Designing a minibinder for a Gfo/Idh/MocA family protein

The target is a Gfo/Idh/MocA family protein from Gammaproteobacteria, possibly just one domain of it.

Target sequence: MKKVAVIGLGNIATRHRHNLKKLFPGIIVFSMSSSERVLSELVSDCDGYLANVDAIIQEQVDFVIVASPATYHLRHSEKLLAAGIPTFIEKPVTASFDDAKKLHEIAERHATPVAIGYY

Starting binder sequence: GYYRDLVFHAPEEDRELLRDFFKIALLANPPDPDAPDDPEELLEYLGIDPEALLRPPEDEDSPFPGVREYIFRREGNRWVLAARRN

The two are predicted to dock like this:
Amino acid sequence: MKKVAVIGLGNIATRHRHNLKKLFPGIIVFSMSSSERVLSELVSDCDGYLANVDAIIQEQVDFVIVASPATYHLRHSEKLLAAGIPTFIEKPVTASFDDAKKLHEIAERHATPVAIGYY
Amino acid sequence: GYYRDLVFHAPEEDRELLRDFFKIALLANPPDPDAPDDPEELLEYLGIDPEALLRPPEDEDSPFPGVREYIFRREGNRWVLAARRN
């Protein structure tokens, strides 16, 4: 049974949760606020909240979708990639070229699968 | 918004995961409003065989020495493998 996490609660994150439920019957979808806010009401297609990236790693999810604002992408992804957790990073990959380079280097170093969408 | 390029960086043994990420990317950013929202119907609508897209290039003789990077680029209403790097 797949367990995954979607970081972010905006429109694109909502679309990802919906699509995950369609792609993988019985999937467990956790969500995390981009700024790690404590949440009470579950959003649609969400089975529960995880407080931060360390909690996502401890949950041993099968992969993570990072759909937070781009300024958070390095912050949200670097620990995931270093922990060997496959990560899909929404466009734009980061707010800066240097951050994107760092993410690629971490993924390569740890042989962690990563997918990145570009304009 | 839609993707122009999808870059996958993964060990070759994770091809099922690459297929899943490709489906996730396409469903998140459908090419037009009439595109189906079912993954298999969407691939048929686009004329994509995901197994062919994830197949290594013919000039590839690589064993499985390390991480591979696959760059898929949108050209019109199709996705093509534009580059592959070790």

All structures and effects on binding here are a prediction model's best guesses, not measurements.

The first mutant changes the binder's isoleucine 24 to histidine and leucine 27 to methionine. Predicted affinity, with the starting design as reference, decreases sharply. In the starting helix, Ile24 rests against the target's Leu20, Phe63, Ile65 and Phe88, and Leu27 against its Asn19 and Leu23. The mutant cannot be placed reliably. A polar histidine probably suits that greasy patch poorly, though the methionine may share the blame.

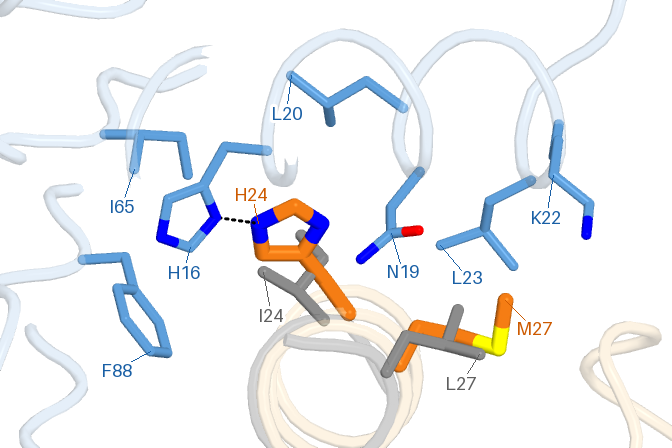
Isoleucine 24 to histidine and leucine 27 to methionine near the target's Leu20, Leu23 and Phe88, with old side chains gray, new ones orange and target residues blue. In every panel, a dashed line is a polar contact in that particular model; the discussion ignores those that don't recur across predictions.

From what the model says, changing arginine 4 to glycine and histidine 9 to arginine likely enhances binding. Both positions lie on a binder strand that pairs with a target strand, and both keep their backbone hydrogen bonds, to the target's Tyr118 and Val114 respectively. Gly4 gives up contact with the target's Tyr119. Arg9 reaches a target helix, bonding to the backbone of Ala107 and lying against Glu108, where a positive charge should be welcome. This mutant becomes the running best.

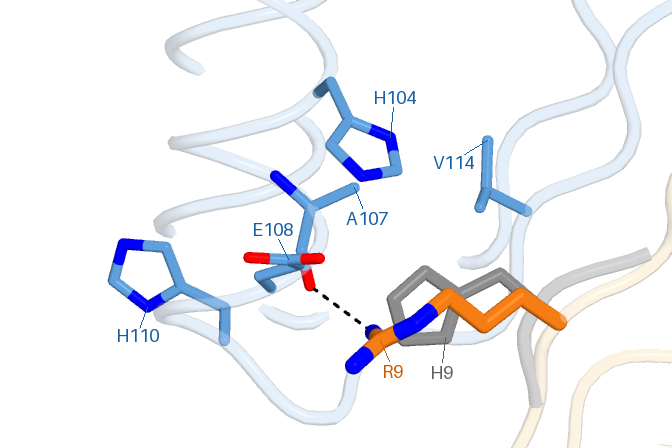
Histidine 9 to arginine beside the target's Ala107, Glu108 and Val114.

With phenylalanine 8 changed to leucine and aspartate 20 to leucine, predicted binding rises. Leu8 sits on the target's Ala115, as the phenylalanine did. On the helix, Asp20 met only the target's Phe24, whereas Leu20 also reaches its Met1 and Phe63. Exchanging a charge for a hydrocarbon beside these nonpolar residues plausibly helps, although the pair is tested together. Both replacements join the running best.

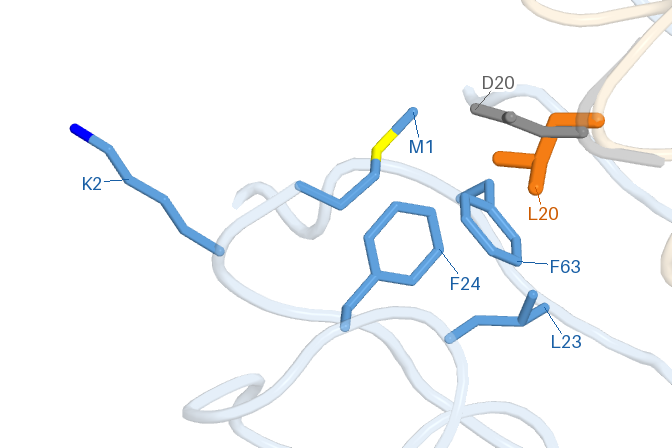
Aspartate 20 to leucine among the target's Met1, Phe24 and Phe63.

Modelled affinity following leucine 6 to methionine and phenylalanine 21 to tryptophan decreases greatly relative to the running best. Position 6 only grazes the target with either residue. The binder's Phe21 nestles among the target's Phe63, Pro86, Thr87, Phe88, Val114 and Ala115. Tryptophan keeps these and adds Pro113, but the binder's Leu20 loses the target's Met1, and its Leu27 loses a backbone hydrogen bond to the target's Asn19. The larger ring may nudge the helix out of place.

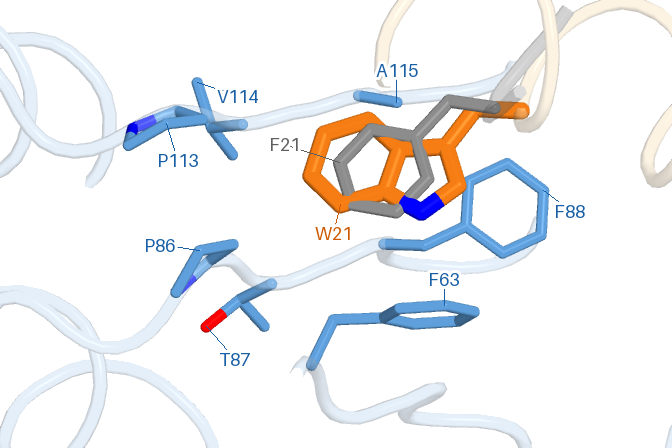
Phenylalanine 21 to tryptophan near the target's Phe63, Phe88 and Pro113.

Changing leucine 17 to asparagine and phenylalanine 21 to lysine likely diminishes binding severely, according to the model. Leu17 had covered the target's Pro86 and Pro113, next to the pocket that holds the binder's Phe21. No dependable complex emerges, presumably because an amide and a charge are costly to bury on this largely nonpolar surface.

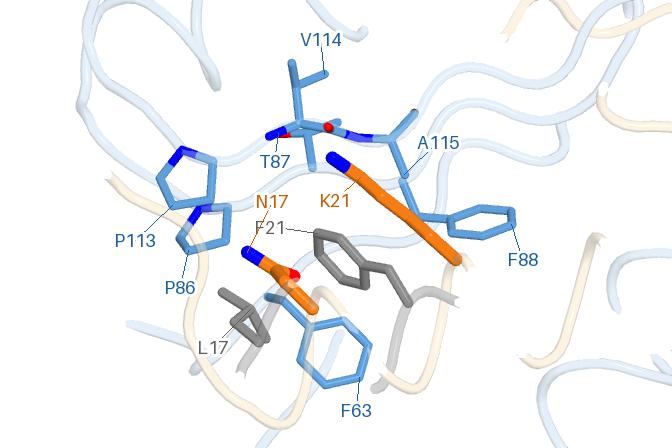
Leucine 17 to asparagine and phenylalanine 21 to lysine, laid onto the earlier pose by the target's Pro86, Phe88 and Pro113.

With valine 7 changed to alanine and leucine 20 to methionine, computed binding falls steeply. Val7 made a backbone hydrogen bond to the target's Ile116 and leaned on its Tyr118, while Ala7 holds no lasting contact. Met20 keeps the target's Phe24 and Phe63 but misses Met1. Alanine favors strands less than valine does, which may loosen the pairing.

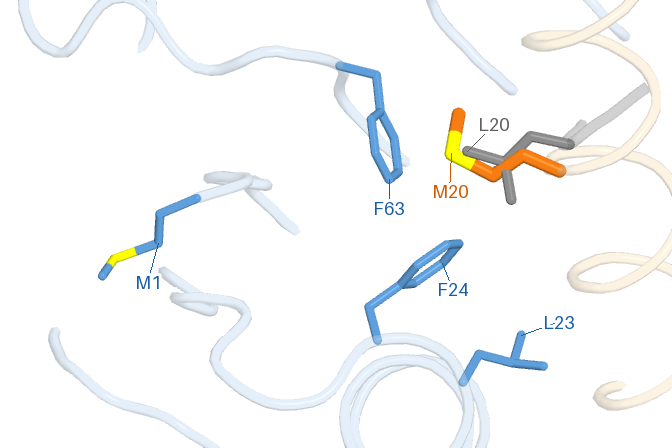
Leucine 20 to methionine beside the target's Met1, Phe24 and Phe63.

Predicted affinity following tyrosine 2 to phenylalanine and asparagine 29 to threonine is roughly maintained, and the running best stands. Both positions are in loops. Either ring at position 2 only brushes the target. Thr29 loses the asparagine's hydrogen bond to the target's Lys91, while the binder's Pro30 gains contact with the target's Arg15. That bond therefore seems dispensable, or easily offset.

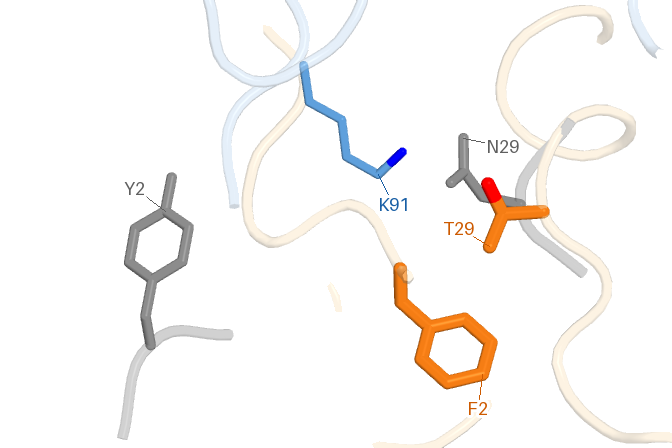
Tyrosine 2 to phenylalanine and asparagine 29 to threonine, with the old binder laid onto the new pose and the target's Lys91 drawn.

The model suggests that changing glycine 4 to glutamate and valine 7 to tyrosine greatly diminishes binding. Neither new residue stays in touch with the target, and the binder shifts. Position 7 loses its backbone bond to the target's Ile116, and the binder's Asp5 loses its own to the target's Tyr118. Tyrosine may be too bulky where valine fitted, and new contacts from the binder's Ile71 and Phe72 evidently do not compensate.

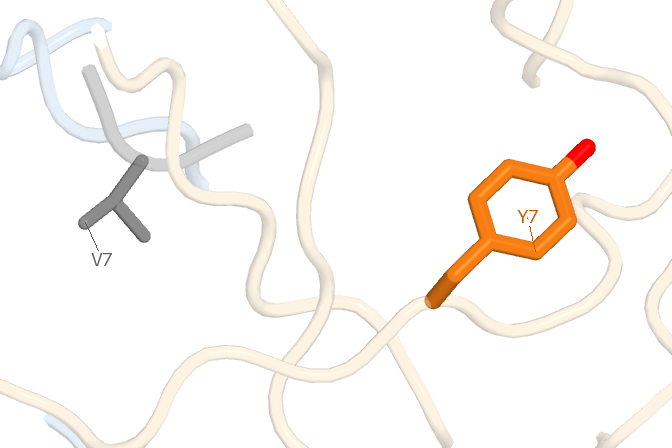
Valine 7 to tyrosine, with the old binder laid onto the new pose and no target residue near enough to draw.

With leucine 6 changed to glutamine and proline 11 to isoleucine, expected binding falls a long way. Leu6 had skimmed the target's Ile116 and Gly117, and Pro11, in the loop after the strand, touched its Ala111. The model finds no convincing pose, which such light contacts do not explain. Leu6 might support the binder's own fold.

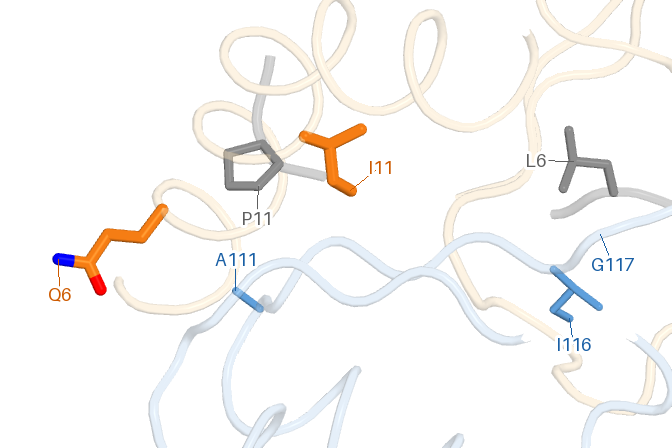
Leucine 6 to glutamine and proline 11 to isoleucine near the target's Ala111, Ile116 and Gly117.

Against the running best, computed affinity following valine 7 to methionine and alanine 28 to tyrosine decreases greatly. Met7 keeps the backbone bond to the target's Ile116 but packs against that residue instead of Tyr118. Tyr28 retains the alanine's backbone bond to the target's Arg15 and spreads over its Ile12, Arg15 and His16. Added contact is thus no guarantee: the ring may crowd the helix, or the strand may miss its branched valine.

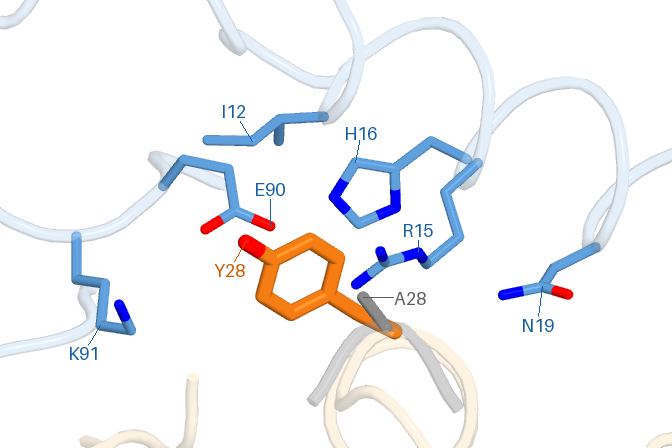
Alanine 28 to tyrosine beside the target's Ile12, Arg15 and His16.

From what the model says, changing aspartate 5 to isoleucine and phenylalanine 21 to lysine likely weakens binding drastically. Asp5 had both bonded to and rested on the target's Tyr118, but now no reliable complex forms. Both mutants carrying Lys21 behave this way, which points to a charge in the phenylalanine's pocket and leaves the effect of Ile5 unknown.

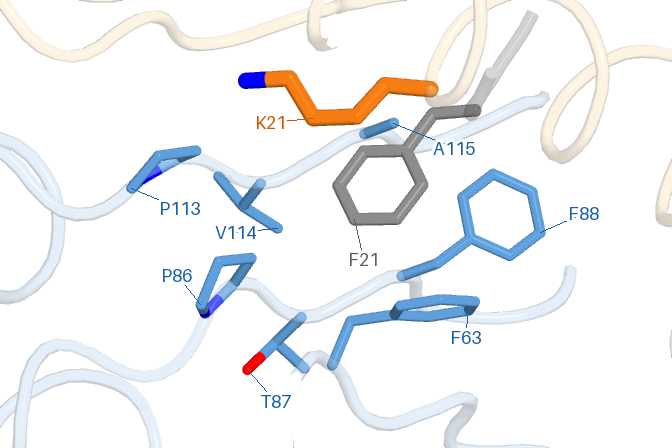
Phenylalanine 21 to lysine among the target's Phe63, Pro86, Phe88 and Ala115.

With glycine 4 changed to valine and alanine 25 to methionine, predicted binding falls sharply. Ala25 sat against the target's Phe88, and methionine extends to its Tyr119 as well. However, Val4 makes no stable contact, the binder moves, and its Asp5 and Val7 lose their backbone bonds to the target. Extra bulk at either site could be prying the strands apart.

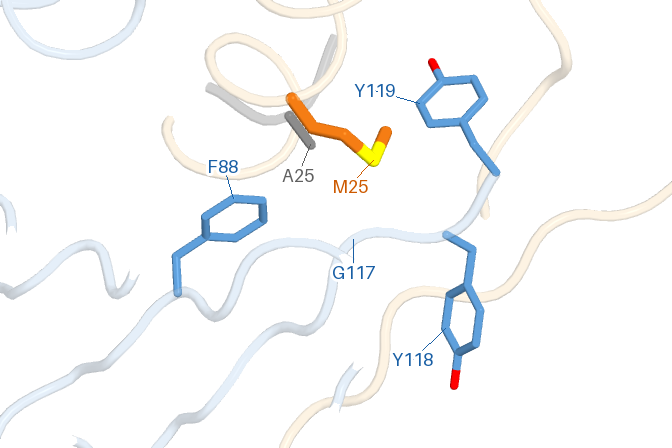
Alanine 25 to methionine near the target's Phe88 and Tyr119.

Modelled affinity following arginine 9 to leucine and isoleucine 24 to serine decreases far below that of the running best. No trustworthy pose remains. Leucine cannot complement the target's Glu108 as arginine could, and serine is too small and polar to cover its Phe63 and Phe88. As with histidine earlier, a polar residue at position 24 accompanies a large loss.

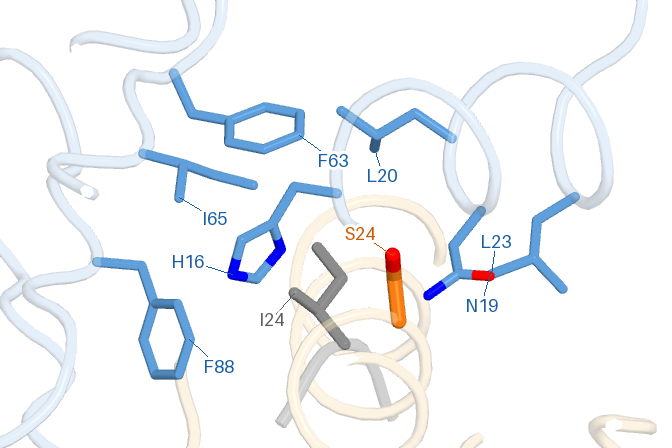
Isoleucine 24 to serine near the target's Phe63, Ile65 and Phe88.

Changing proline 11 to arginine and alanine 52 to aspartate likely enhances binding, by the model's account. Arg11 touches the target's Ala111 just as proline did, and loop position 52 has no persistent target contact before or after. The contacts do not explain the gain. Both replacements are carried into the running best.

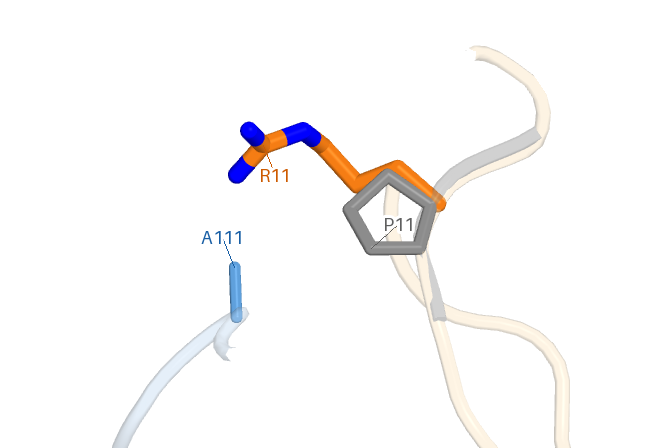
Proline 11 to arginine beside the target's Ala111.

With glycine 4 returned to arginine and leucine 20 to aspartate, computed binding falls. Arg4 recovers the target's Tyr119, while Asp20 keeps its Phe24 but abandons Met1 and Phe63. Some contacts reappear along the binder's helix without making up the difference. This fits a preference for a nonpolar residue at position 20, though Arg4 may also cost something.

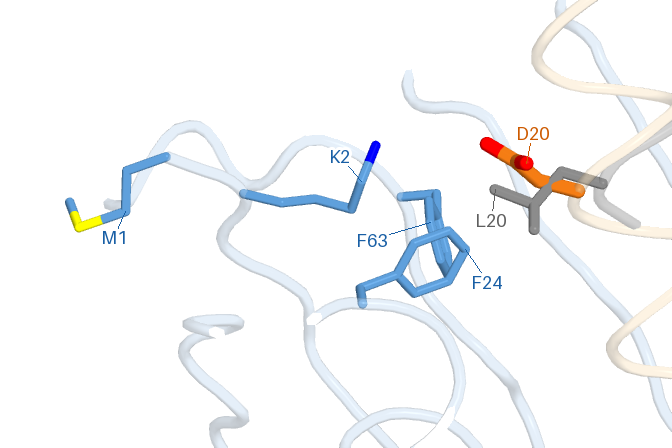
Leucine 20 to aspartate near the target's Met1, Phe24 and Phe63.

Predicted affinity following tyrosine 3 to arginine and arginine 9 to proline decreases steeply from the running best. Tyr3 had hydrogen bonded to the target's Glu90 and lain against its Lys91 and Gly117, and Arg3 keeps none of this. Pro9 also loses hold of the target. Proline has no backbone amide hydrogen to donate, so it probably disrupts pairing with the target's Val114.

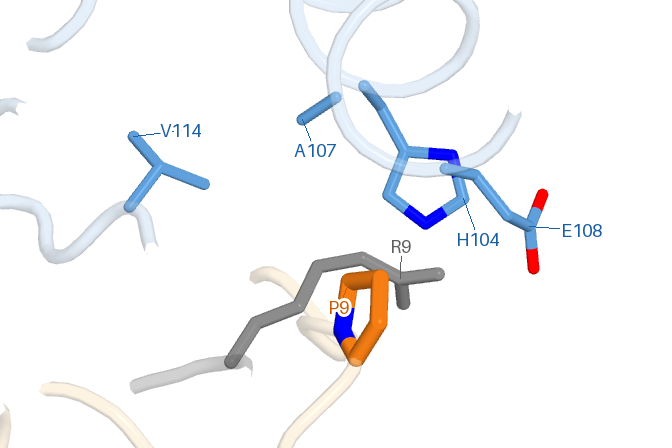
Arginine 9 to proline by the target's Glu108 and Val114.

The model indicates that changing valine 7 to isoleucine and leucine 27 to asparagine greatly diminishes binding. Ile7 preserves the valine's contacts, although the binder's Asp5 stops packing against the target's Tyr118. Asn27 keeps the backbone bond to the target's Asn19 but no longer covers its Leu23. That lost nonpolar contact is a plausible cause, though the visible changes are modest for so large a drop.

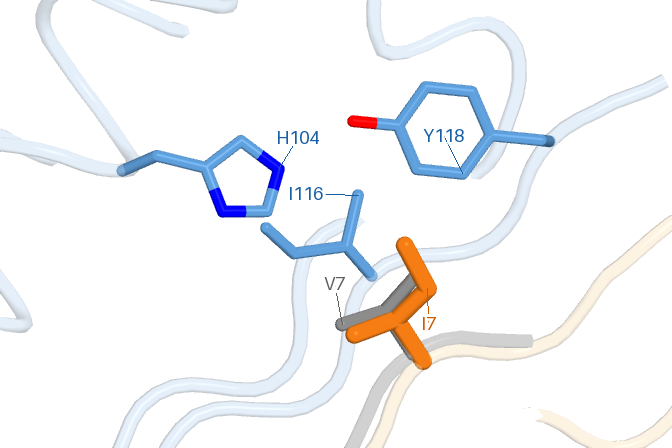
Valine 7 to isoleucine near the target's His104, Ile116 and Tyr118.

With leucine 8 changed to phenylalanine and phenylalanine 21 to valine, expected binding falls sharply. Position 8 stays on the target's Ala115. Val21 reaches only the target's Phe88 and Ala115, and the binder's Ile24 slips off that same Phe88. Since Phe8 was present in earlier well-placed designs, an underfilled pocket at position 21 is the likelier main cause.

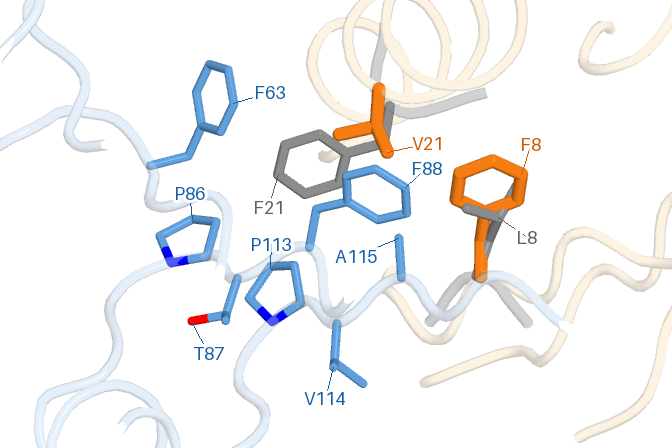
Leucine 8 to phenylalanine and phenylalanine 21 to valine near the target's Phe63, Phe88 and Ala115.

Computed affinity following aspartate 5 to arginine and leucine 6 to tyrosine decreases greatly against the running best. Arg5 keeps the aspartate's contacts with the target's Tyr118. Unlike leucine, Tyr6 presses onto the target's Phe88, Ile116 and Gly117 and hydrogen bonds to its Glu90. Meanwhile the binder's Tyr3 loses its own bond to that glutamate and its neighboring contacts, suggesting that the two tyrosines compete for one site.

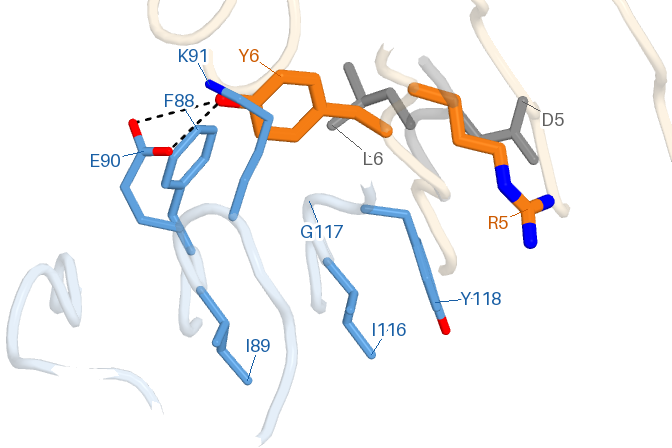
Aspartate 5 to arginine and leucine 6 to tyrosine near the target's Phe88, Glu90 and Tyr118.

The best design overall carries Gly4, Leu8, Arg9, Arg11, Leu20 and Asp52. It is predicted to bind far better than the start, with a confidently modelled interface.

Final binder sequence: GYYGDLVLRAREEDRELLRLFFKIALLANPPDPDAPDDPEELLEYLGIDPEDLLRPPEDEDSPFPGVREYIFRREGNRWVLAARRN

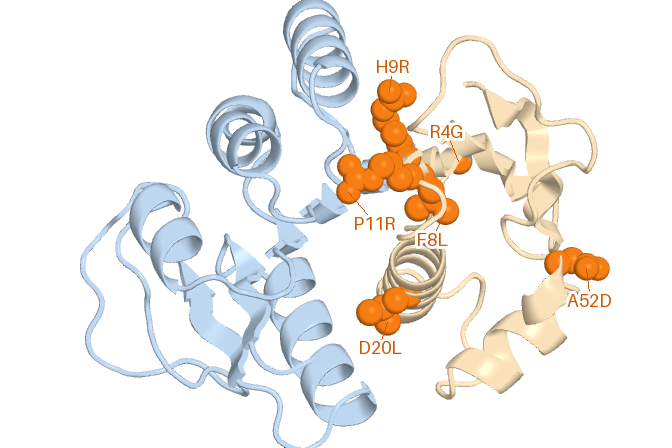
The whole final complex, with the target pale blue, the binder pale orange and side chains that differ from the start as orange spheres.

The predictions favor a binder strand whose positions 4, 5, 7 and 9 pair with the backbone of the target's Tyr118, Ile116 and Val114. They favor glycine at 4, a compact valine at 7 and arginine at 9 facing the target's Glu108, with the binder's Tyr3 just before the strand reaching the target's Glu90. On the helix they favor a nonpolar face: phenylalanine at 21 and isoleucine at 24 against the target's Phe63 and Phe88, flanked by leucines at 17, 20 and 27.

Because replacements came in pairs, these preferences are inferences. The predictions argue against polar or charged residues on that nonpolar face, a larger or smaller residue at 21, proline in the pairing strand, and extra bulk at 6, 7, 25 or 28, even when it brings new contacts.